Designing an antibody Fv against a bacterial MORN repeat variant

The target is a MORN repeat variant from the bacterial candidate phyla, and the sequence used may be just one domain of it. The site lies mostly on strands, where charged side chains mingle with hydrophobic ones.

Target sequence: MAGIFLEEQRLWSAKGTYIDEKGRKIKATGETEVLFKKGKITIETTMRLPVKANKMLELKNIYHVKPVKKGRHETEWESKNPTSGNFKGKFLIAGTYIVSTYISTDNKYTGFETFEFRQDGSYMNKGCLFFGDNKVSEWEMVLS

Starting Fv: VH: EVQLQQSGPELVKPGASVKVSCKASGYNFTYYSMYWVKQNHGESLEWIAYILPADGLTFYNQKFQGKATVTLDKSSSTAFMHLNSLTSEDSAVYYCARRFFGFQFWGQGTLVTVSA VL: QAVVTQESALTTSPGETVTLTCRSSTGAIGEGQFANWVQEKPDHLFSGLIGVINYRAPGVPARFSGSLTGDKAVLTITGAQTEDEAIYFCALKIDGQWVFGGGTKLTVL

All structures and outcomes here are predictions, with no experiment behind them. Numbering runs sequentially along each chain. Binder residues carry the label VH or VL, and unlabelled residues are the target's. Each candidate is made from the current lead, initially the starting Fv, and compared with it.

1. What happens with arginine in place of VH Tyr31, lysine in place of VH Arg99 and arginine in place of VL Lys93? The tyrosine hydrogen-bonds to Glu8 and lies against Arg10; VH Arg99 pairs with Glu33 and Glu44; VL Lys93 pairs with Glu58 but sits near Arg48. The set is predicted to be tolerated, without gain, so the lead stays. Positions VH 99 and VL 93 keep their charges and partners. VH Arg31 forms a salt bridge with Glu8, perhaps offset by repulsion from Arg10.

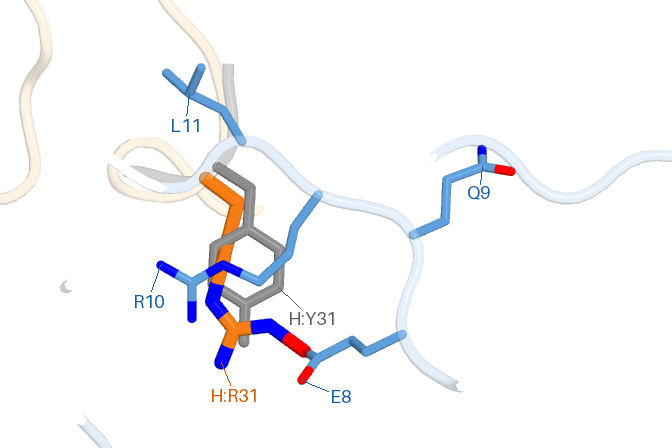
Arginine in place of VH Tyr31 near Glu8, Arg10 and Leu11, with the old side chain gray, the new one orange and target residues blue. Each close-up shows one of several predicted models, with close polar atoms joined by dashes; the description keeps to bonds found in a majority of the models.

2. How about glycine in place of VH Leu52, aspartate in place of VH Phe59 and asparagine in place of VH Phe101? The leucine touches Leu11 and Glu31, VH Phe59 rests on Arg48, and VH Phe101 covers Glu33, Leu35 and Thr42 through Glu44. This is predicted to be severely damaging and is dropped. No reliable binding arrangement emerges. Losing so much hydrophobic surface is a plausible cause, though no single substitution can be blamed.

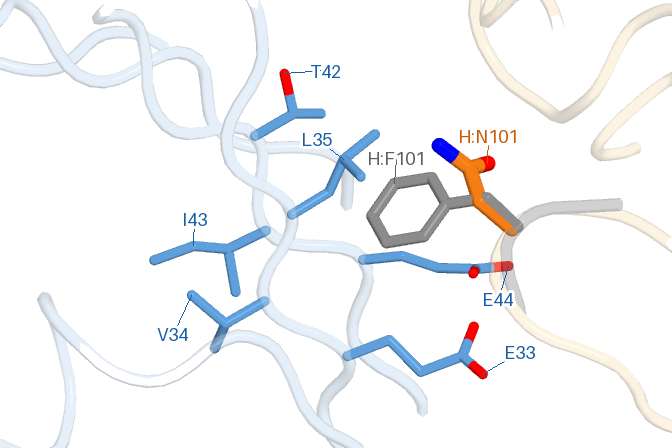
Asparagine in place of VH Phe101, overlaid on the earlier pose beside Glu33, Leu35, Thr42 and Glu44.

3. What does serine in place of VL Lys93 do? Besides pairing with Glu58 close to Arg48, the lysine makes a backbone hydrogen bond to Lys60. The modelled interaction gets stronger, and this becomes the current lead. The serine hydrogen-bonds to Lys60, and VL Gly96 gains a backbone bond to Glu58 while VL Gly32 loses one to Lys60. Among such mixed charges, escaping repulsion is probably worth more than the salt bridge.

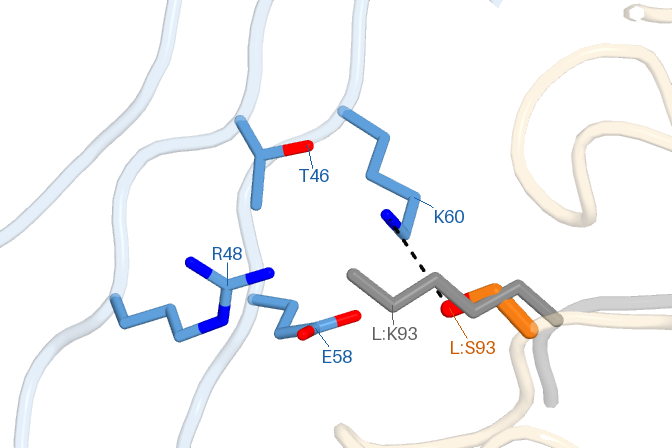
Serine in place of VL Lys93, among Arg48, Glu58 and Lys60.

4. Does leucine in place of VL Ile53, which only grazes Ile62, make a difference? The modelled interaction gets weaker, and the lead stands. The leucine does settle against Ile62, but VH Asp55 loses its packing against Lys15 and VH Phe101 its backbone bond to Glu33. Those losses elsewhere may outweigh the local gain.

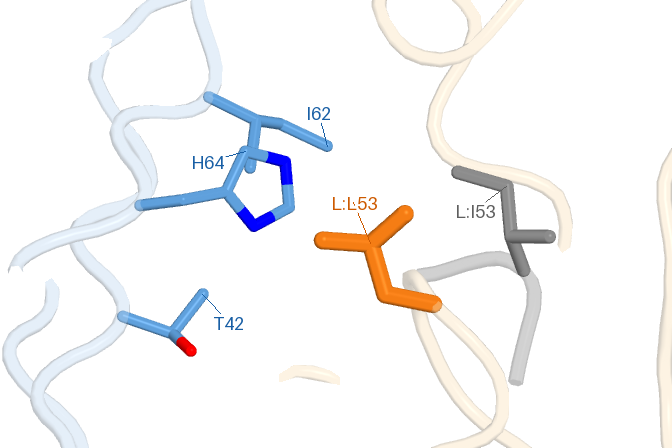
Leucine in place of VL Ile53 near Thr42, Ile62 and His64, with the old binder overlaid on the new pose.

5. What follows from leucine in place of VH Phe59, valine in place of VL Ile53 and aspartate in place of VL Gly96? The old residues respectively rest on Arg48, brush Ile62 and bond through the backbone to Glu58. The combination is predicted to be damaging and is set aside. Neither the leucine nor the valine keeps a consistent hold on the target. The aspartate retains the backbone bond but brings an acid near Glu58. Any of these could contribute.

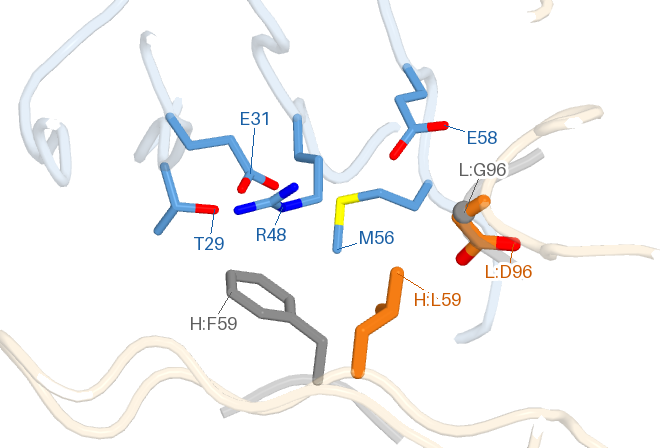
Leucine in place of VH Phe59 and aspartate in place of VL Gly96, with Thr29, Arg48, Met56 and Glu58.

6. Now what of phenylalanine in place of VH Tyr31, tryptophan in place of VL Tyr55 and histidine in place of VL Gly96? The tyrosines hydrogen-bond to Glu8 and touch Leu35 respectively, while the glycine bonds to Glu58. The modelled interaction gets weaker, so none is kept. The tryptophan still meets Leu35, and the histidine adds packing against Met56 and Glu58. Phenylalanine lacks the hydroxyl that reached Glu8, a possible cost that this candidate cannot isolate.

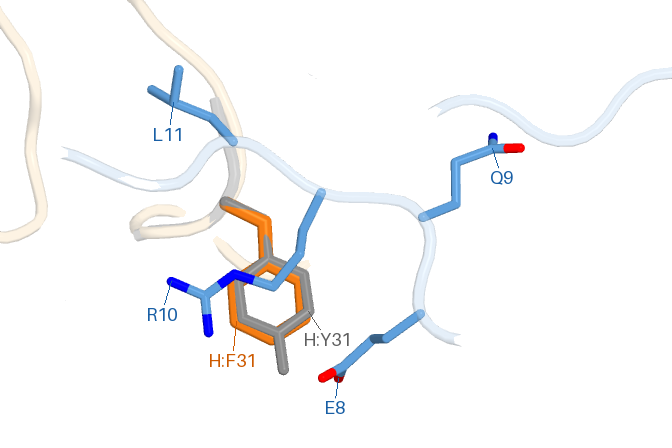
Phenylalanine in place of VH Tyr31, beside Glu8, Arg10 and Leu11.

7. How does the Fv respond to isoleucine in place of VH Leu57 and alanine in place of VL Gly96? The leucine lies against Lys15 and Thr29, and the glycine offers Glu58 only its backbone. The pair is predicted to be advantageous, and both enter the current lead. The isoleucine merely skims Ser13, Ala14 and Thr29, and VH Asp55 stops packing against Lys15. The alanine keeps the backbone bond and now packs against Glu58. Its methyl group may fill a small gap, though credit cannot be divided.

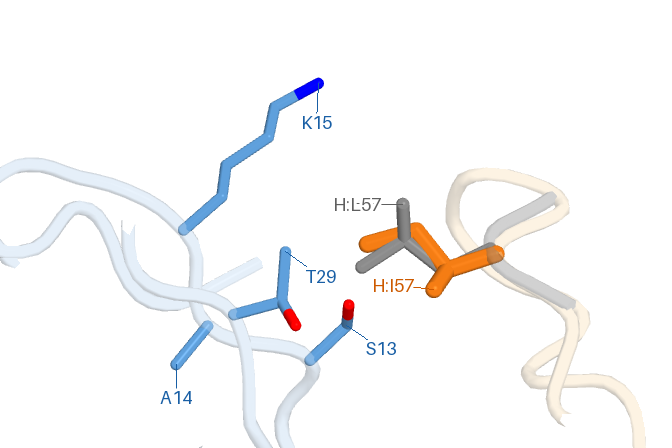
Isoleucine in place of VH Leu57, near Ser13, Ala14, Lys15 and Thr29.

8. What would proline do in place of VL Ile53, now in faint contact with Ile62 and His64? It is predicted to be tolerated, with no clear change, and the isoleucine stays. The proline packs against Ile62, VL Val52 reaches Glu44, and VL Ser93 hydrogen-bonds to Glu58. Why these additions bring no benefit is unclear.

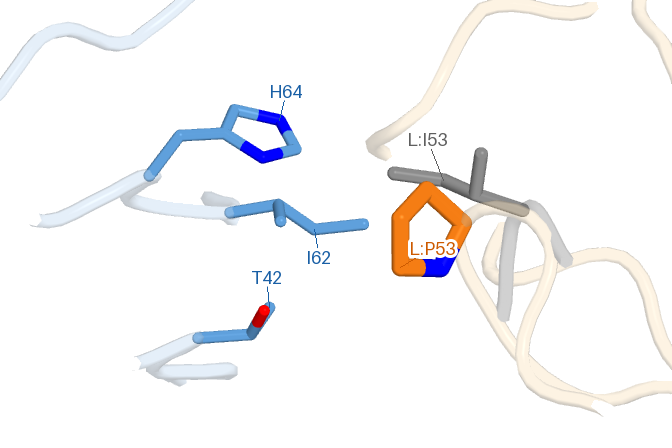
Proline in place of VL Ile53, near Thr42, Ile62 and His64.

9. Where do histidine in place of VH Tyr31, leucine in place of VL Gly32 and leucine in place of VL Ile53 take us? The tyrosine engages Glu8 and Arg10, the glycine scarcely reaches Lys60, and the isoleucine grazes Ile62 and His64. The modelled interaction gets stronger, and all three join the current lead. The histidine hydrogen-bonds to Arg10 instead of Glu8. VL Leu32 makes a backbone bond to Lys60 and spreads over Lys60, Asn61, Ile62 and Asn81, while VL Leu53 meets Ile62 and His64. VH Ala54 also reaches Ser144 and VH Phe59 reaches Thr29, though VL Val52 leaves Ile62. Fuller cover around Ile62 may explain the gain. Since VL Leu53 alone fared worse earlier, its effect may depend on its company.

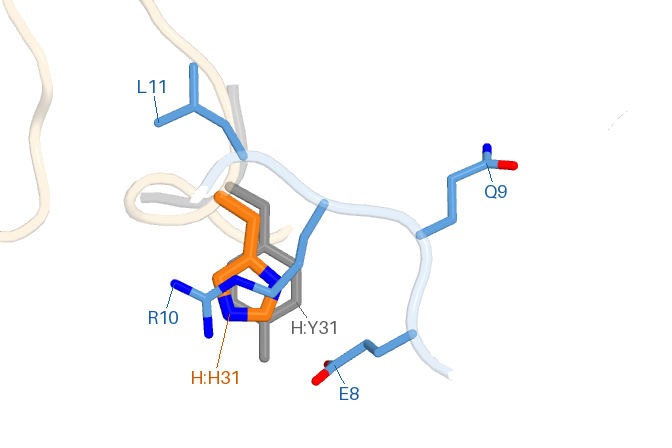
Histidine in place of VH Tyr31, beside Glu8, Arg10 and Leu11.

10. What comes of arginine in place of VH Tyr50, leucine in place of VH Arg99 and lysine in place of VL Ala96? The tyrosine hydrogen-bonds to Glu31 and Arg48, the arginine pairs with Glu33 and Glu44, and the alanine touches Met56 and Glu58. The modelled interaction gets far weaker, leaving the lead unchanged. The complex has no dependable pose. Leucine cannot balance the glutamates, and an arginine might repel Arg48, but both explanations are conjecture.

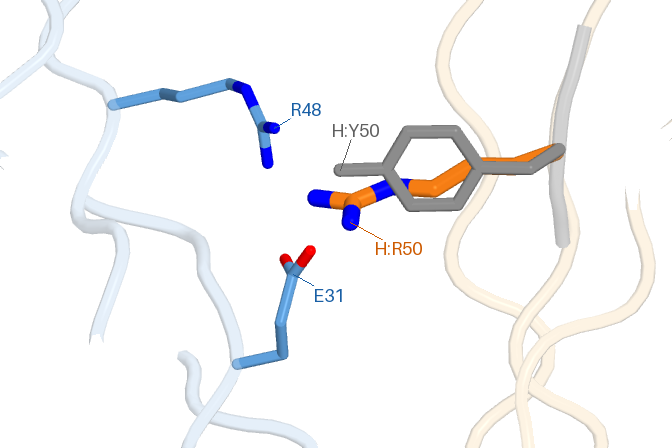
Arginine in place of VH Tyr50, overlaid on the earlier pose with Glu31 and Arg48.

11. And arginine in place of VH Asp55, with lysine in place of VH Arg99? The aspartate hydrogen-bonds to Ser13, and VH Arg99 holds Glu33 and Glu44. Together they are predicted to be highly damaging, and neither is retained. The Fv docks differently: VH Arg55 takes over Glu33 and Glu44, while VH Lys99 pairs with Glu8. Because that lysine was tolerated in the first candidate, suspicion falls on the new arginine competing for the acidic patch.

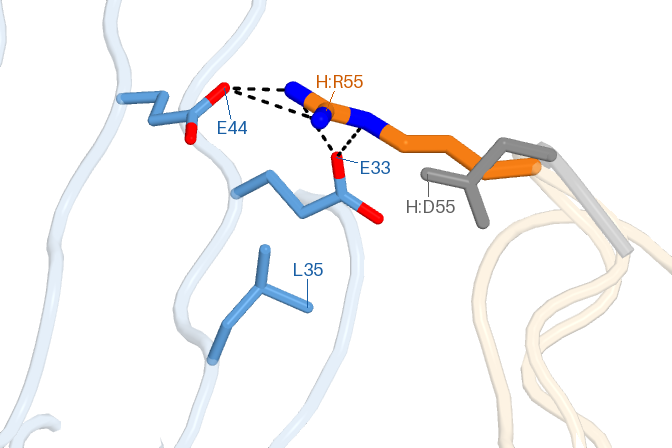
Arginine in place of VH Asp55 near Glu33, Leu35 and Glu44, with the old binder overlaid on the new pose.

12. What about arginine in place of VH Ser33 and glutamate in place of VL Ser93? The first serine lightly touches Leu11 and Glu33, and the second hydrogen-bonds to Lys60. The modelled interaction gets much weaker, so both serines remain. Salt bridges do form, from the arginine to Glu31 and Glu33 and from the glutamate to Arg48 and Lys60. Yet the glutamate sits near Glu58, and although VH Asp55 regains Lys15, VH packing against Leu11, Thr29 and Ser144 is reduced. Crowding and repulsion may outweigh the new pairs.

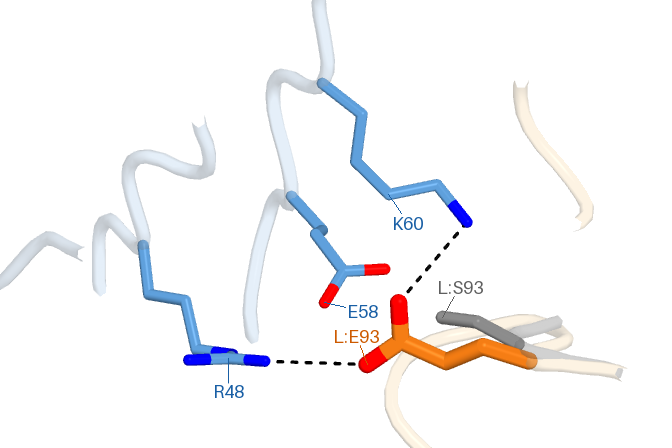
Glutamate in place of VL Ser93, among Arg48, Glu58 and Lys60.

13. What if tyrosine returns in place of VH His31, which hydrogen-bonds to Arg10? The modelled interaction is essentially unchanged, and the histidine stays. The tyrosine bonds to Glu8 again, and both residues pack against Arg10 and pair backbones with Leu11. This suggests that the ninth candidate owed its gain mainly to its VL substitutions.

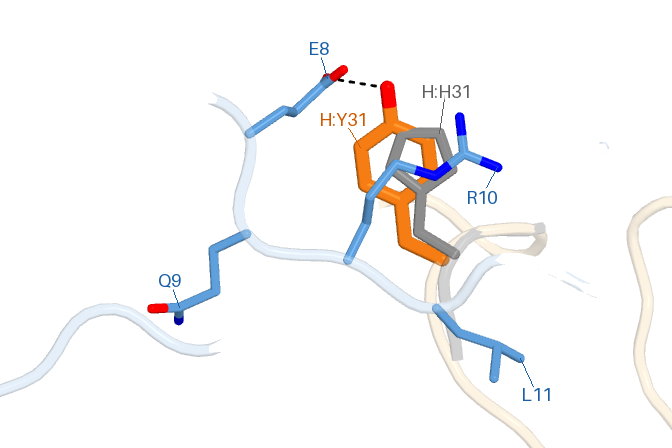
Tyrosine in place of VH His31, beside Glu8, Arg10 and Leu11.

14. What results from threonine in place of VH Ala54, asparagine in place of VH Arg99 and aspartate in place of VH Phe101? The alanine touches Ser144, the arginine pairs with Glu33 and Glu44, and the phenylalanine covers those glutamates, Leu35 and Thr42. The set is predicted to be very damaging and is not adopted. No trustworthy pose is found. Removing a positive charge and putting an acid beside the glutamates probably makes the surfaces repel.

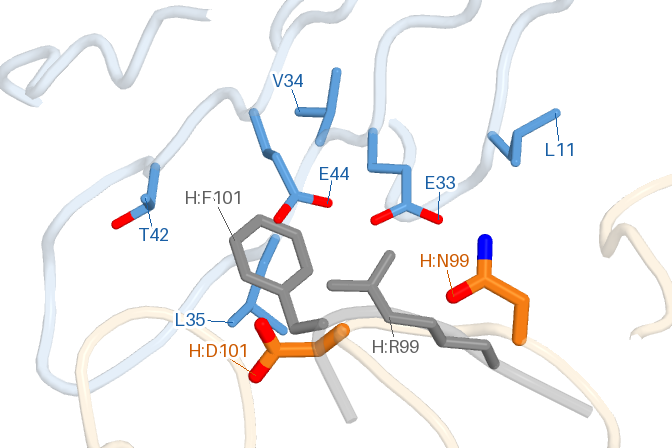
Aspartate in place of VH Phe101 and asparagine in place of VH Arg99, overlaid on the earlier pose with Glu33, Leu35, Thr42 and Glu44.

The best design overall is the ninth candidate, with a confidently modelled interface and a predicted interaction far stronger than at the start. It carries VH His31 and VH Ile57, with VL Leu32, VL Leu53, VL Ser93 and VL Ala96.

Final Fv: VH: EVQLQQSGPELVKPGASVKVSCKASGYNFTHYSMYWVKQNHGESLEWIAYILPADGITFYNQKFQGKATVTLDKSSSTAFMHLNSLTSEDSAVYYCARRFFGFQFWGQGTLVTVSA VL: QAVVTQESALTTSPGETVTLTCRSSTGAIGELQFANWVQEKPDHLFSGLIGVLNYRAPGVPARFSGSLTGDKAVLTITGAQTEDEAIYFCALSIDAQWVFGGGTKLTVL

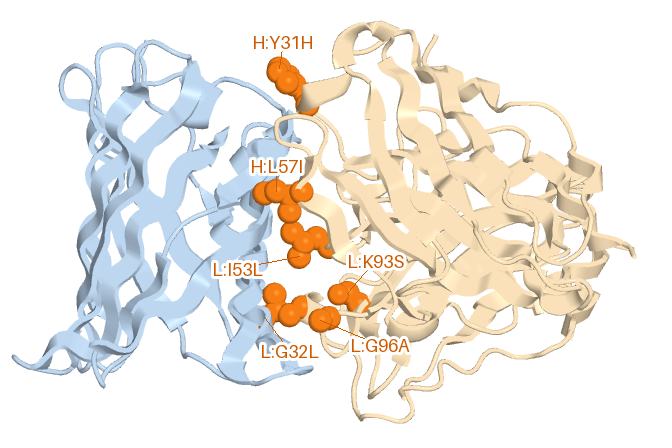
The final complex, with the target pale blue, the binder pale orange and side chains that differ from the start as orange spheres.

So what does this target want? The predictions favor a positive side chain at VH 99 facing Glu33 and Glu44, with aromatics at VH 100 and VH 101 covering Glu33 and Leu35. They favor keeping VH Tyr50 between Glu31 and Arg48, VH Leu52 on Leu11 and VH Phe59 on Arg48, although these preferences rest on combined substitutions. VH 31 accepts histidine or tyrosine. In the light chain, they favor hydrophobic cover around Ile62 from VL Leu32, VL Phe34 and VL Leu53, and small neutral residues at VL 93 and VL 96 beside Glu58 and Lys60. They argue against stripping hydrophobic contacts, placing acids next to the target's glutamates, or adding long charged side chains merely because a salt bridge is within reach.